# A nanobody against a Flavobacterium SnoaL-like protein

The target is a SnoaL-like domain-containing protein from Flavobacterium, possibly a single domain of it: MDDEDLRTKRVVETFLEQLGNKDPEKIASCFAENIDWYIFESPKFPWTGRRTKRSDVAVVFKTLFSYFVENKDKFLLDSFIIDGNEAAIFAQLGRRFKNSDKDFLMYIAIHFKVENGKISKFYLYEQTPILEKAYE

The starting nanobody, numbered sequentially along its chain: QVQLQESGGGLVQPGGSLRLSCAASGSSIGIYDVGWYRQAPGKQREPVAISLFLGYKEYAEPVKGRFTISRDNAQNKVYLQMNSLKPEDTAVYYCWLENVIRGTESWGQGTQVTVSS

Modelled complex:
Amino acid sequence: MDDEDLRTKRVVETFLEQLGNKDPEKIASCFAENIDWYIFESPKFPWTGRRTKRSDVAVVFKTLFSYFVENKDKFLLDSFIIDGNEAAIFAQLGRRFKNSDKDFLMYIAIHFKVENGKISKFYLYEQTPILEKAYE
Amino acid sequence: QVQLQESGGGLVQPGGSLRLSCAASGSSIGIYDVGWYRQAPGKQREPVAISLFLGYKEYAEPVKGRFTISRDNAQNKVYLQMNSLKPEDTAVYYCWLENVIRGTESWGQGTQVTVSS
Repeated sequence: MDDEDLRTKRVVETFLEQLGNKDPEKIASCFAENIDWYIFESPKFPWTGRRTKRSDVAVVFKTLFSYFVENKDKFLLDSFIIDGNEAAIFAQLGRRFKNSDKDFLMYIAIHFKVENGKISKFYLYEQTPILEKAYE
Repeated sequence: QVQLQESGGGLVQPGGSLRLSCAASGSSIGIYDVGWYRQAPGKQREPVAISLFLGYKEYAEPVKGRFTISRDNAQNKVYLQMNSLKPEDTAVYYCWLENVIRGTESWGQGTQVTVSS
């Protein structure tokens, strides 16, 4: 693993640490001021879709966390791939909706790009039908 | 490498309570699954309670409703609240961490819990 790979790895690991601490402002601090951001879009879920600014990231996570029971989140890593300034995570993500009290577990992939020690690209690929079904 | 130090074990009567604490040093526990395992004399070490890094918790069937795991990532601590203790809970209790990216495990030295009249 070369020096660029190690720098990318550290940035993504810092993001995961802040995600585990569930602090939206600290999560957002991992991102560049301008971002290429997409979460697979659902009209049911206001945290999904495209964003362009670091300031949007804290709002995204505040909104996302407001939908889910706090102590029911699972993250089951499958693969963590790093190539230069890019990384990909393949995992299963599980949560429980507050409204329906239903659990789900879905496959996800996350594509990162890292520039100047910050995440400049974040694309979350997820199984939207599973998520929507659990909400009902 | 993360180093772990347990505290809070001891002798307690049946029906009593204890709170175990685990202090982690050397790294933040925020990217770790954390937990408690126990080993009774003549038995294999077994999981008791686990808290995944995003917050999901699992408990061994014999302790459900009596034991509660908690974590304080800001203070690098893991806790096990043990209520309604029974003689079969007598064991050495070990703090356990697993880095969710690297898969590396860290174990404490253990703290004895004895439930006896």

Every structure and every effect on binding described here comes from computation, not from experiment.

## CDR2 and neighbouring CDR1

What happens when the binder's Phe53, in CDR2, is changed to Lys?

Prediction: Binding is greatly reduced. In the parent (the best design so far), Phe53 rests against the target's Leu16, Gly20 and Phe75. The mutant cannot be placed reliably on the target, probably because a charged, flexible side chain is a poor substitute for a ring on this nonpolar patch.

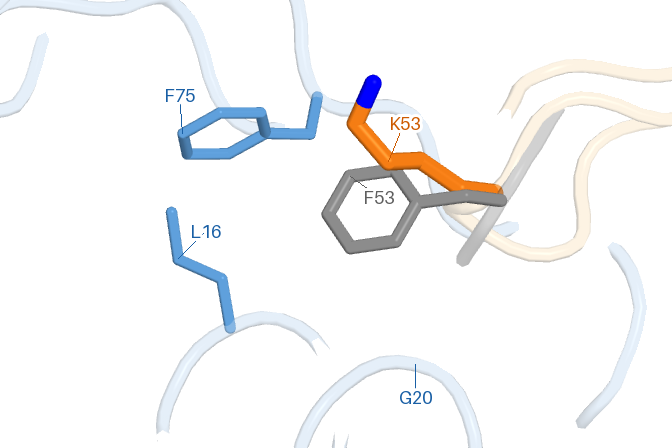
Phe53 to Lys, overlaid on the parent's pose near the target's Leu16, Gly20 and Phe75, with the old side chain gray, the new one orange and target residues blue. Each close-up shows one of several predicted models, with close polar atoms joined by dashes; the text follows the consensus of the predictions, so the two can differ.

What is the effect of Ser28 to Ile in CDR1 together with Gly55 to Lys in CDR2?

Prediction: The modelled interface deteriorates sharply. In the parent, Ser28 hydrogen-bonds to the target's Glu17, while Gly55 only brushes the target's Asn71, Lys72 and Asp73. The mutant has no dependable binding position, and the loss cannot be assigned to either substitution.

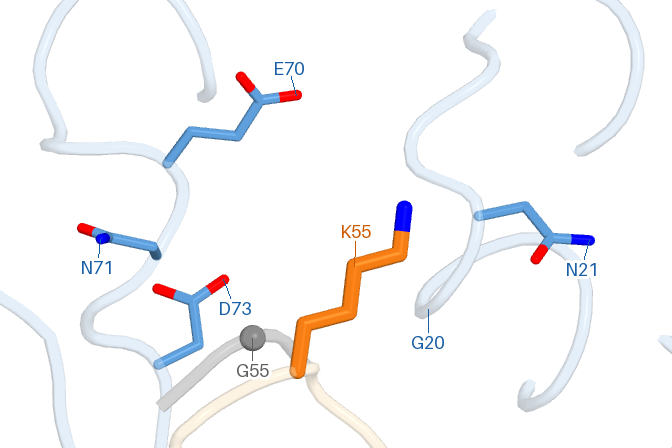
Gly55 to Lys, with the target's Gly20, Asn21, Glu70, Asn71 and Asp73.

How does the binder fare with Gly55 to Tyr alone?

Prediction: Predicted affinity falls steeply, and the binder's placement is again uncertain. Glycine has no side chain and permits backbone angles that other residues resist. CDR2 may need that small size or that freedom beside the target's loop from Asn71 to Asp73.

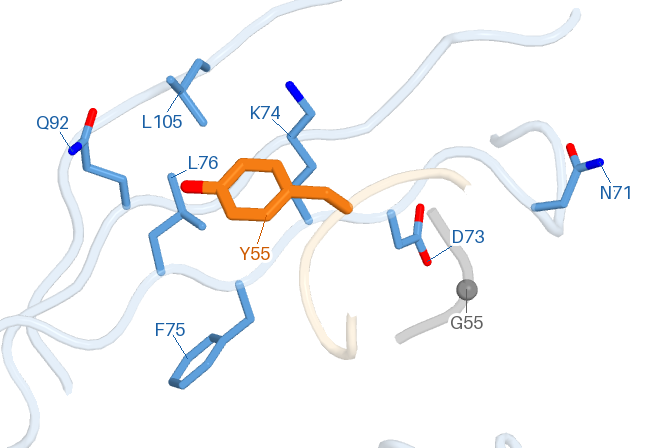
Gly55 to Tyr, overlaid on the parent's pose, with target residues including Asn71, Asp73, Lys74 and Phe75.

## The rim near the target's Glu17 and Asn71

What does Ser28 to His do?

Prediction: Binding is essentially unchanged. The serine's hydrogen bond to the target's Glu17 disappears, and histidine finds no consistent contact to replace it. That bond therefore seems to contribute little. The parent is retained.

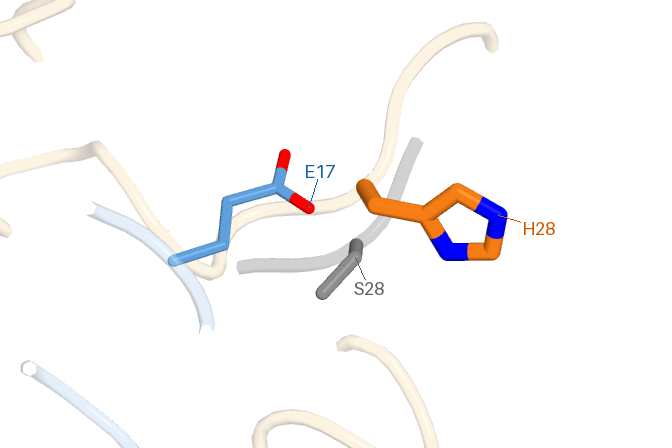
Ser28 to His, with the target's Glu17.

What about Ser28 to Thr?

Prediction: The modelled interface is about as good as before. Threonine keeps a hydroxyl group and with it the hydrogen bond to the target's Glu17. Its extra methyl brings no evident benefit, so the parent stays.

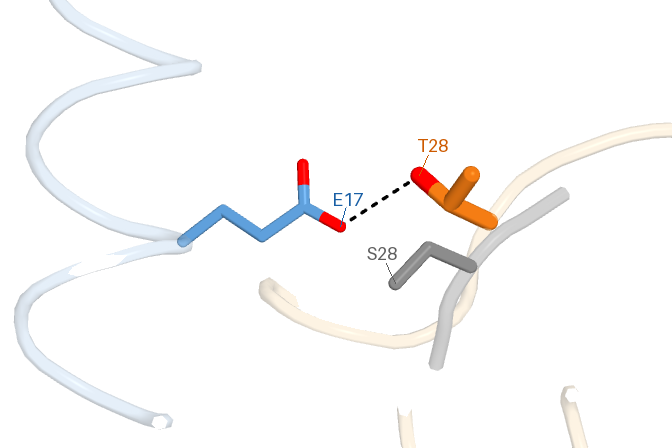
Ser28 to Thr, with the target's Glu17.

What follows from Ser28 to Gly combined with Lys57 to Leu in CDR2?

Prediction: Binding is improved, and this mutant becomes the parent. Gly28 gives up the hydrogen bond and only grazes the target's Glu17. Leu57 settles against the target's Asn71, which lysine scarcely reached, and the binder's framework Asn73 gains a hydrogen bond to the backbone of the target's Gly20. The binder may sit a little more snugly, but neither substitution can be credited alone.

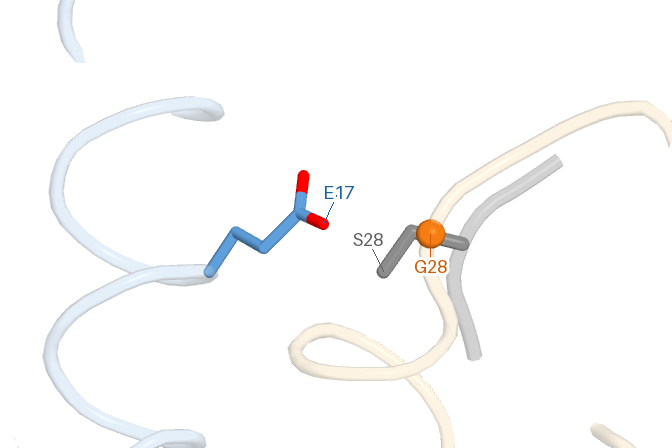
Ser28 to Gly, with the target's Glu17.

How does Gly28 to Lys affect the interface?

Prediction: The mutant is predicted to bind more weakly. Lysine could in principle pair with the target's Glu17, but it makes only the faint contact that glycine did. The binder's Phe53 gains contact with the target's Leu16, while its Asn73 loses the bond to the target's Gly20. A nearby opposite charge does not guarantee a salt bridge.

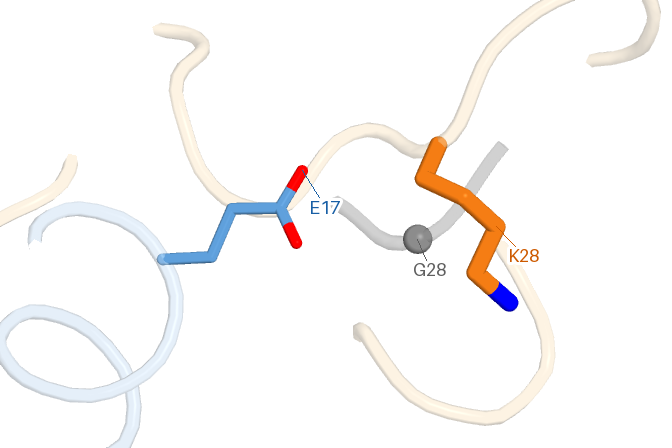
Gly28 to Lys, with the target's Glu17.

## The CDR2 contact surface

What happens with Phe53 to Leu plus Leu57 to Lys?

Prediction: Predicted affinity falls. Phe53 lies against the target's Gly20 and Phe75 in this parent, whereas Leu53 only skims Leu16 and Gly20. Lys57 replaces leucine's packing against the target's Asn71 with a backbone hydrogen bond, and the binder's Asn73 loses its bond to the target's Gly20. Losing the ring is a plausible cause, though the two substitutions are not separated.

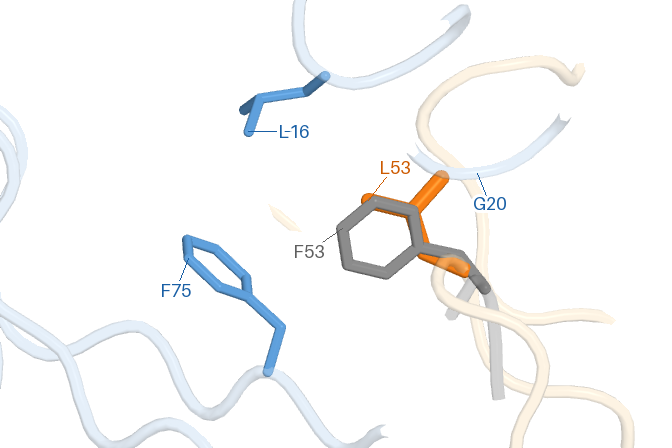
Phe53 to Leu, with the target's Leu16, Gly20 and Phe75.

What is the result of Tyr56 to Arg?

Prediction: Binding is reduced. Tyr56 lies along the target's Lys72 and Lys74 and forms a backbone-to-backbone hydrogen bond with the target's Asp73. Arginine keeps these contacts, adding a salt bridge to the target's Asp103 and a hydrogen bond to the Lys72 backbone, although the binder's Asn73 loses its bond to the target's Gly20. A neutral ring may suit the two lysines better than another positive charge does.

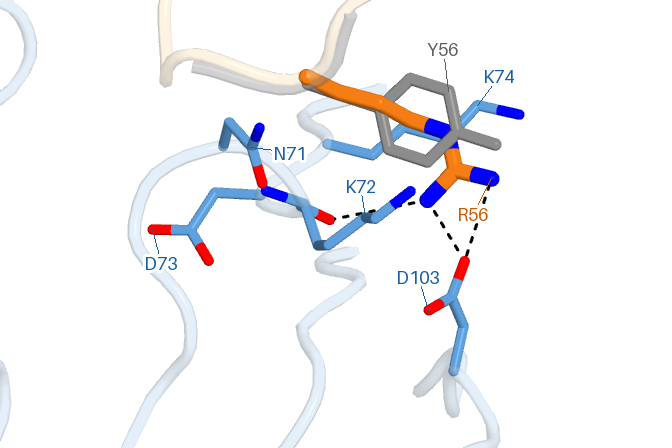
Tyr56 to Arg, with the target's Asn71, Lys72, Asp73, Lys74 and Asp103.

## The target helix around Leu16

What does Ile31 to Ala in CDR1 do?

Prediction: This substitution is predicted to boost binding greatly, and it is carried forward. Isoleucine touches the target's Glu13, Leu16 and Glu17. Alanine keeps the contacts with Leu16 and Glu17, and the backbones of the binder's Gly30 and Ala31 now both hydrogen-bond to Glu17. The smaller side chain probably lets CDR1 fit closer to the helix.

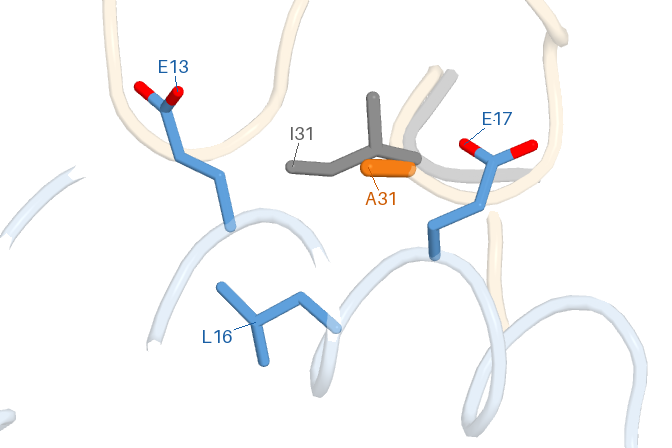
Ile31 to Ala, with the target's Glu13, Leu16 and Glu17.

How does the binder respond to Phe53 to Tyr?

Prediction: The modelled interface deteriorates. Tyrosine keeps the ring's contacts with the target's Leu16, Gly20 and Phe75 and adds a hydrogen bond to the Leu16 backbone. However, the binder's Ala31 loses contact with Leu16, and both CDR1 backbone bonds to the target's Glu17 vanish. Accommodating a hydroxyl on this nonpolar patch may disturb the neighbouring loop.

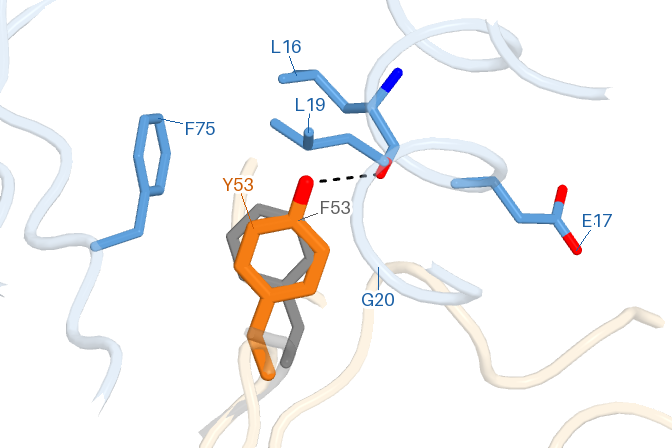
Phe53 to Tyr, with the target's Leu16, Glu17, Leu19, Gly20 and Phe75.

What is the effect of Asn99 to His in CDR3?

Prediction: Predicted affinity rises, making this mutant the new parent. Asparagine has no lasting contact with the target, while the larger histidine reaches the target's Glu13 and lies against it, which probably explains the gain. The backbone bonds from the binder's Gly30 and Ala31 to the target's Glu17 are lost here too, so they appear to be dispensable.

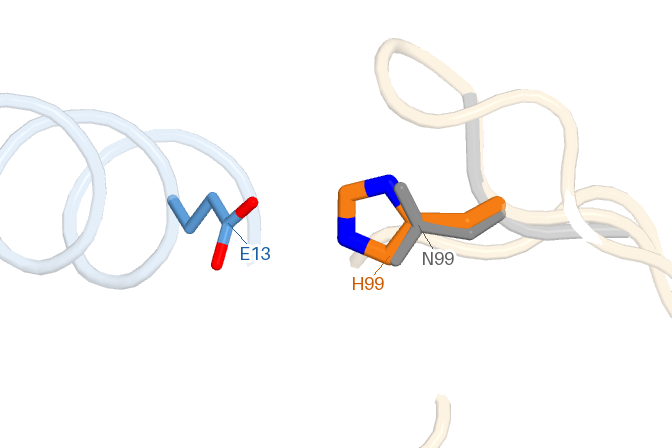
Asn99 to His, with the target's Glu13.

## CDR2 beside the target's Asp73

What happens when Leu54 is changed to Trp?

Prediction: The mutant is predicted to bind far more weakly. Leucine nestles against the target's Leu19, Asp73 and Phe75, with its backbone hydrogen-bonded to the target's Lys22. Tryptophan keeps all this and also reaches the target's Leu93 and Arg95, and the CDR1 backbone bonds to Glu17 return. Yet the binder's Phe53 loses the target's Leu16, and its Arg102 loses the target's Lys9. The bulky ring may overfill the site and shift the binder.

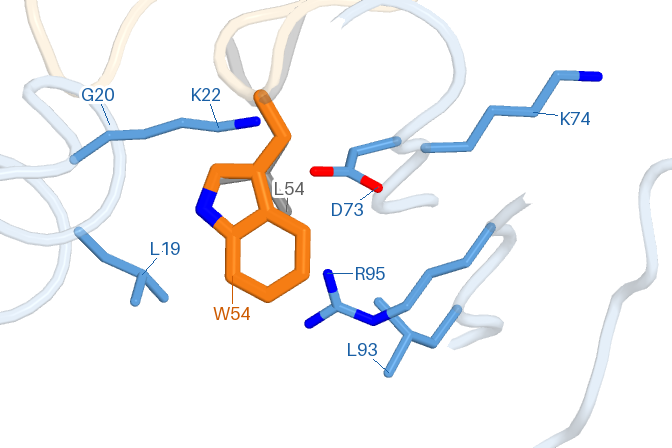
Leu54 to Trp, with target residues including Leu19, Lys22, Asp73, Leu93 and Arg95.

What follows from Tyr56 to Glu?

Prediction: Binding is reduced. Like tyrosine, glutamate touches the target's Lys72 and Lys74 and keeps the backbone bond with the target's Asp73, but it forms no salt bridge with either lysine. Since both charges fare worse here, the likely advantage of tyrosine is its broad ring, which can lie along the lysines' hydrocarbon stems.

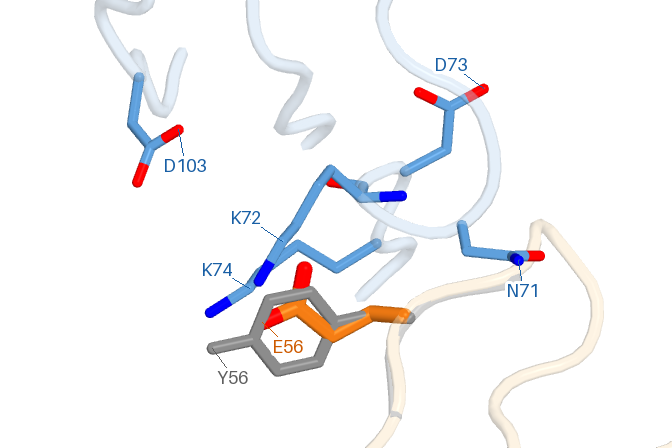
Tyr56 to Glu, with the target's Asn71, Lys72, Asp73, Lys74 and Asp103.

## Loop positions facing the target's helix and strand

What does Gly30 to Ser in CDR1 do?

Prediction: Predicted affinity stays about level, and the parent is kept. Glycine lightly brushes the target's Leu16, Glu17, Gly20 and Asn21. Serine rests against Glu17 and hydrogen-bonds to its backbone, so there is room for a small polar side chain, though no clear reward.

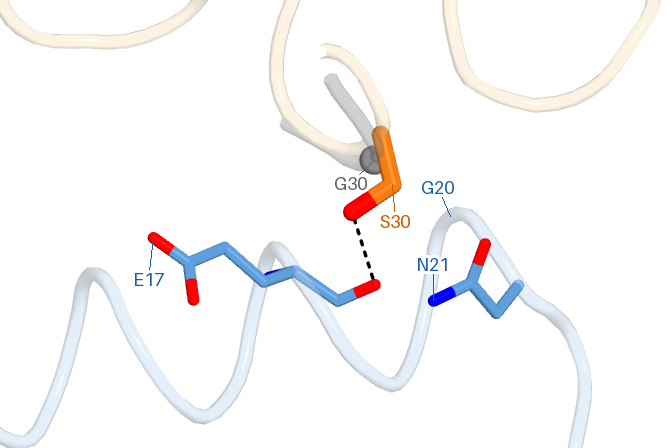
Gly30 to Ser, with the target's Glu17, Gly20 and Asn21.

What is the effect of Gly30 to Asp together with Leu57 to Glu?

Prediction: The pair is predicted to diminish binding severely. Asp30 presses against the target's Glu17 and Asn21 and hydrogen-bonds to Asn21. Glu57 has only marginal contact with the target's Asn71, as does leucine in this parent. Repulsion between Asp30 and Glu17 is a reasonable suspect, but neither substitution is tested alone.

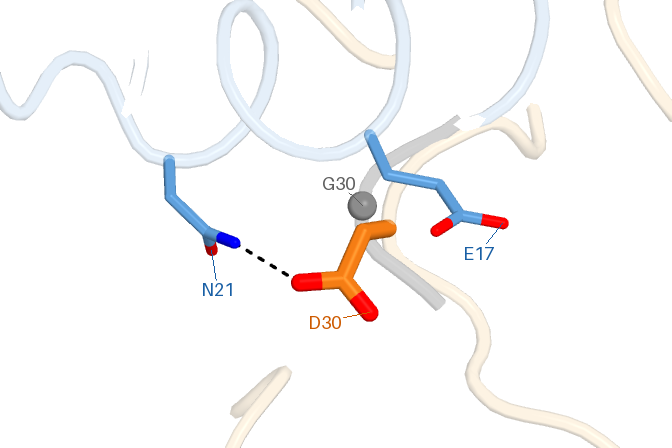
Gly30 to Asp, with the target's Glu17 and Asn21.

How does the binder fare with Ala31 to Ile?

Prediction: The modelled interface deteriorates. Restoring isoleucine adds the target's Glu13 to alanine's contacts with Leu16 and Glu17, and the binder's Leu57 and Val100 gain packing. But the binder's His99 loses Glu13, and its Arg102 goes from packing against the target's Lys9 to an unfavourable meeting of like charges. Bulk at position 31 seems to hinder the fit of CDR3 as well as CDR1.

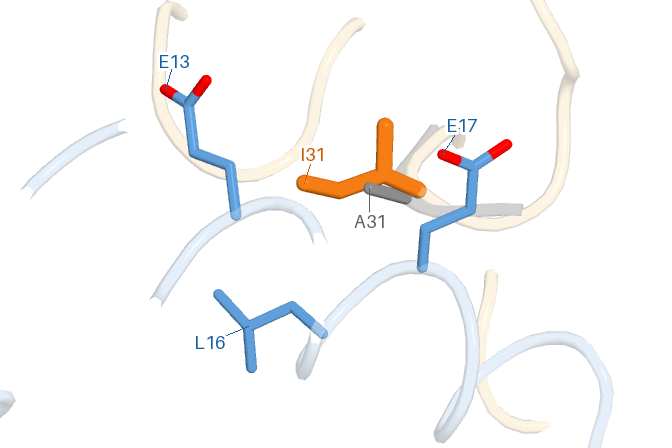
Ala31 to Ile, with the target's Glu13, Leu16 and Glu17.

What does Tyr56 to Arg do in the parent that carries Ala31 and His99?

Prediction: Predicted affinity falls. Arginine preserves tyrosine's contacts and again forms a salt bridge with the target's Asp103, and the CDR1 backbone bonds to the target's Glu17 reappear. It also brings its positive charge close to the target's Lys74. That repulsion and the missing ring probably outweigh the new bonds.

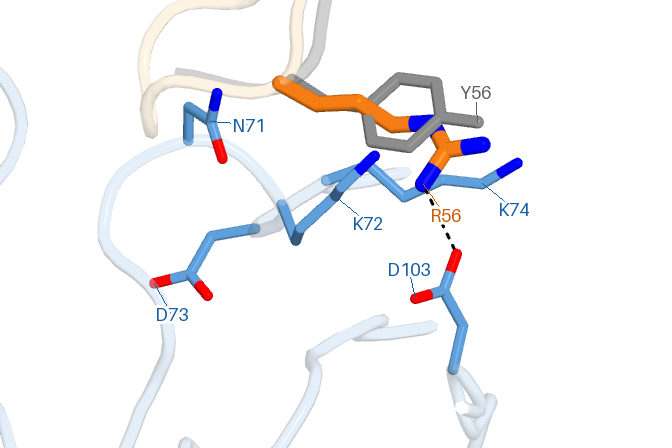
Tyr56 to Arg, with the target's Asn71, Lys72, Asp73, Lys74 and Asp103.

## The whole interface

The best design carries Ser28 to Gly, Ile31 to Ala, Lys57 to Leu and Asn99 to His. Its interface is modelled with confidence, and it is predicted to bind far more tightly than the starting nanobody.

Its sequence is: QVQLQESGGGLVQPGGSLRLSCAASGSGIGAYDVGWYRQAPGKQREPVAISLFLGYLEYAEPVKGRFTISRDNAQNKVYLQMNSLKPEDTAVYYCWLEHVIRGTESWGQGTQVTVSS

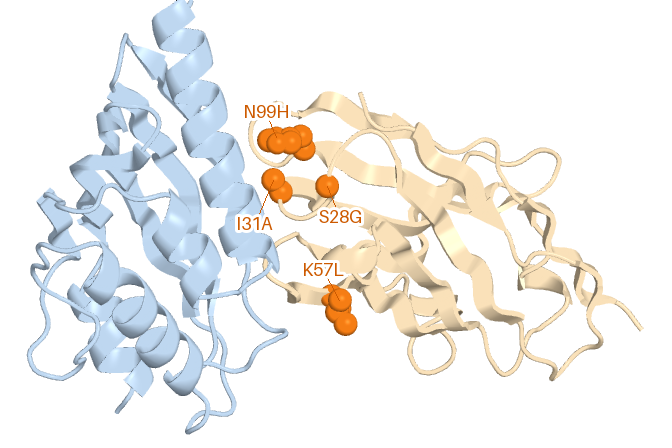
The whole final complex, with the target pale blue, the binder pale orange and the side chains that differ from the start as orange spheres.

The predictions favor a closely fitted CDR2. The binder needs an unadorned aromatic ring, Phe53, over the target's Leu16, Gly20 and Phe75, and a medium-sized hydrophobic side chain, Leu54, against Leu19, Asp73 and Phe75. Glycine is preferred at binder position 55, and a neutral ring, Tyr56, along the target's Lys72 and Lys74.

Against the target's helix, the predictions favor small CDR1 residues, above all Ala31, with glycine or serine at position 30. From CDR3, His99 meets the target's Glu13, Ile101 covers Glu13, Leu16, Leu77 and Phe80, and Arg102 forms a salt bridge with Glu13. The binder's Leu52 touches the target's Lys74, and its framework Asn73 hydrogen-bonds to the target's Asn21. These last four binder residues are never varied, so their best side chains are unknown.

The predictions argue against added bulk at binder positions 31, 54 and 55, a charge or hydroxyl at 53, either charge at 56, lysine at 28, and acidic residues at 30 and 57 together. On this target they favor a close fit over extra hydrogen bonds or salt bridges that come at its expense.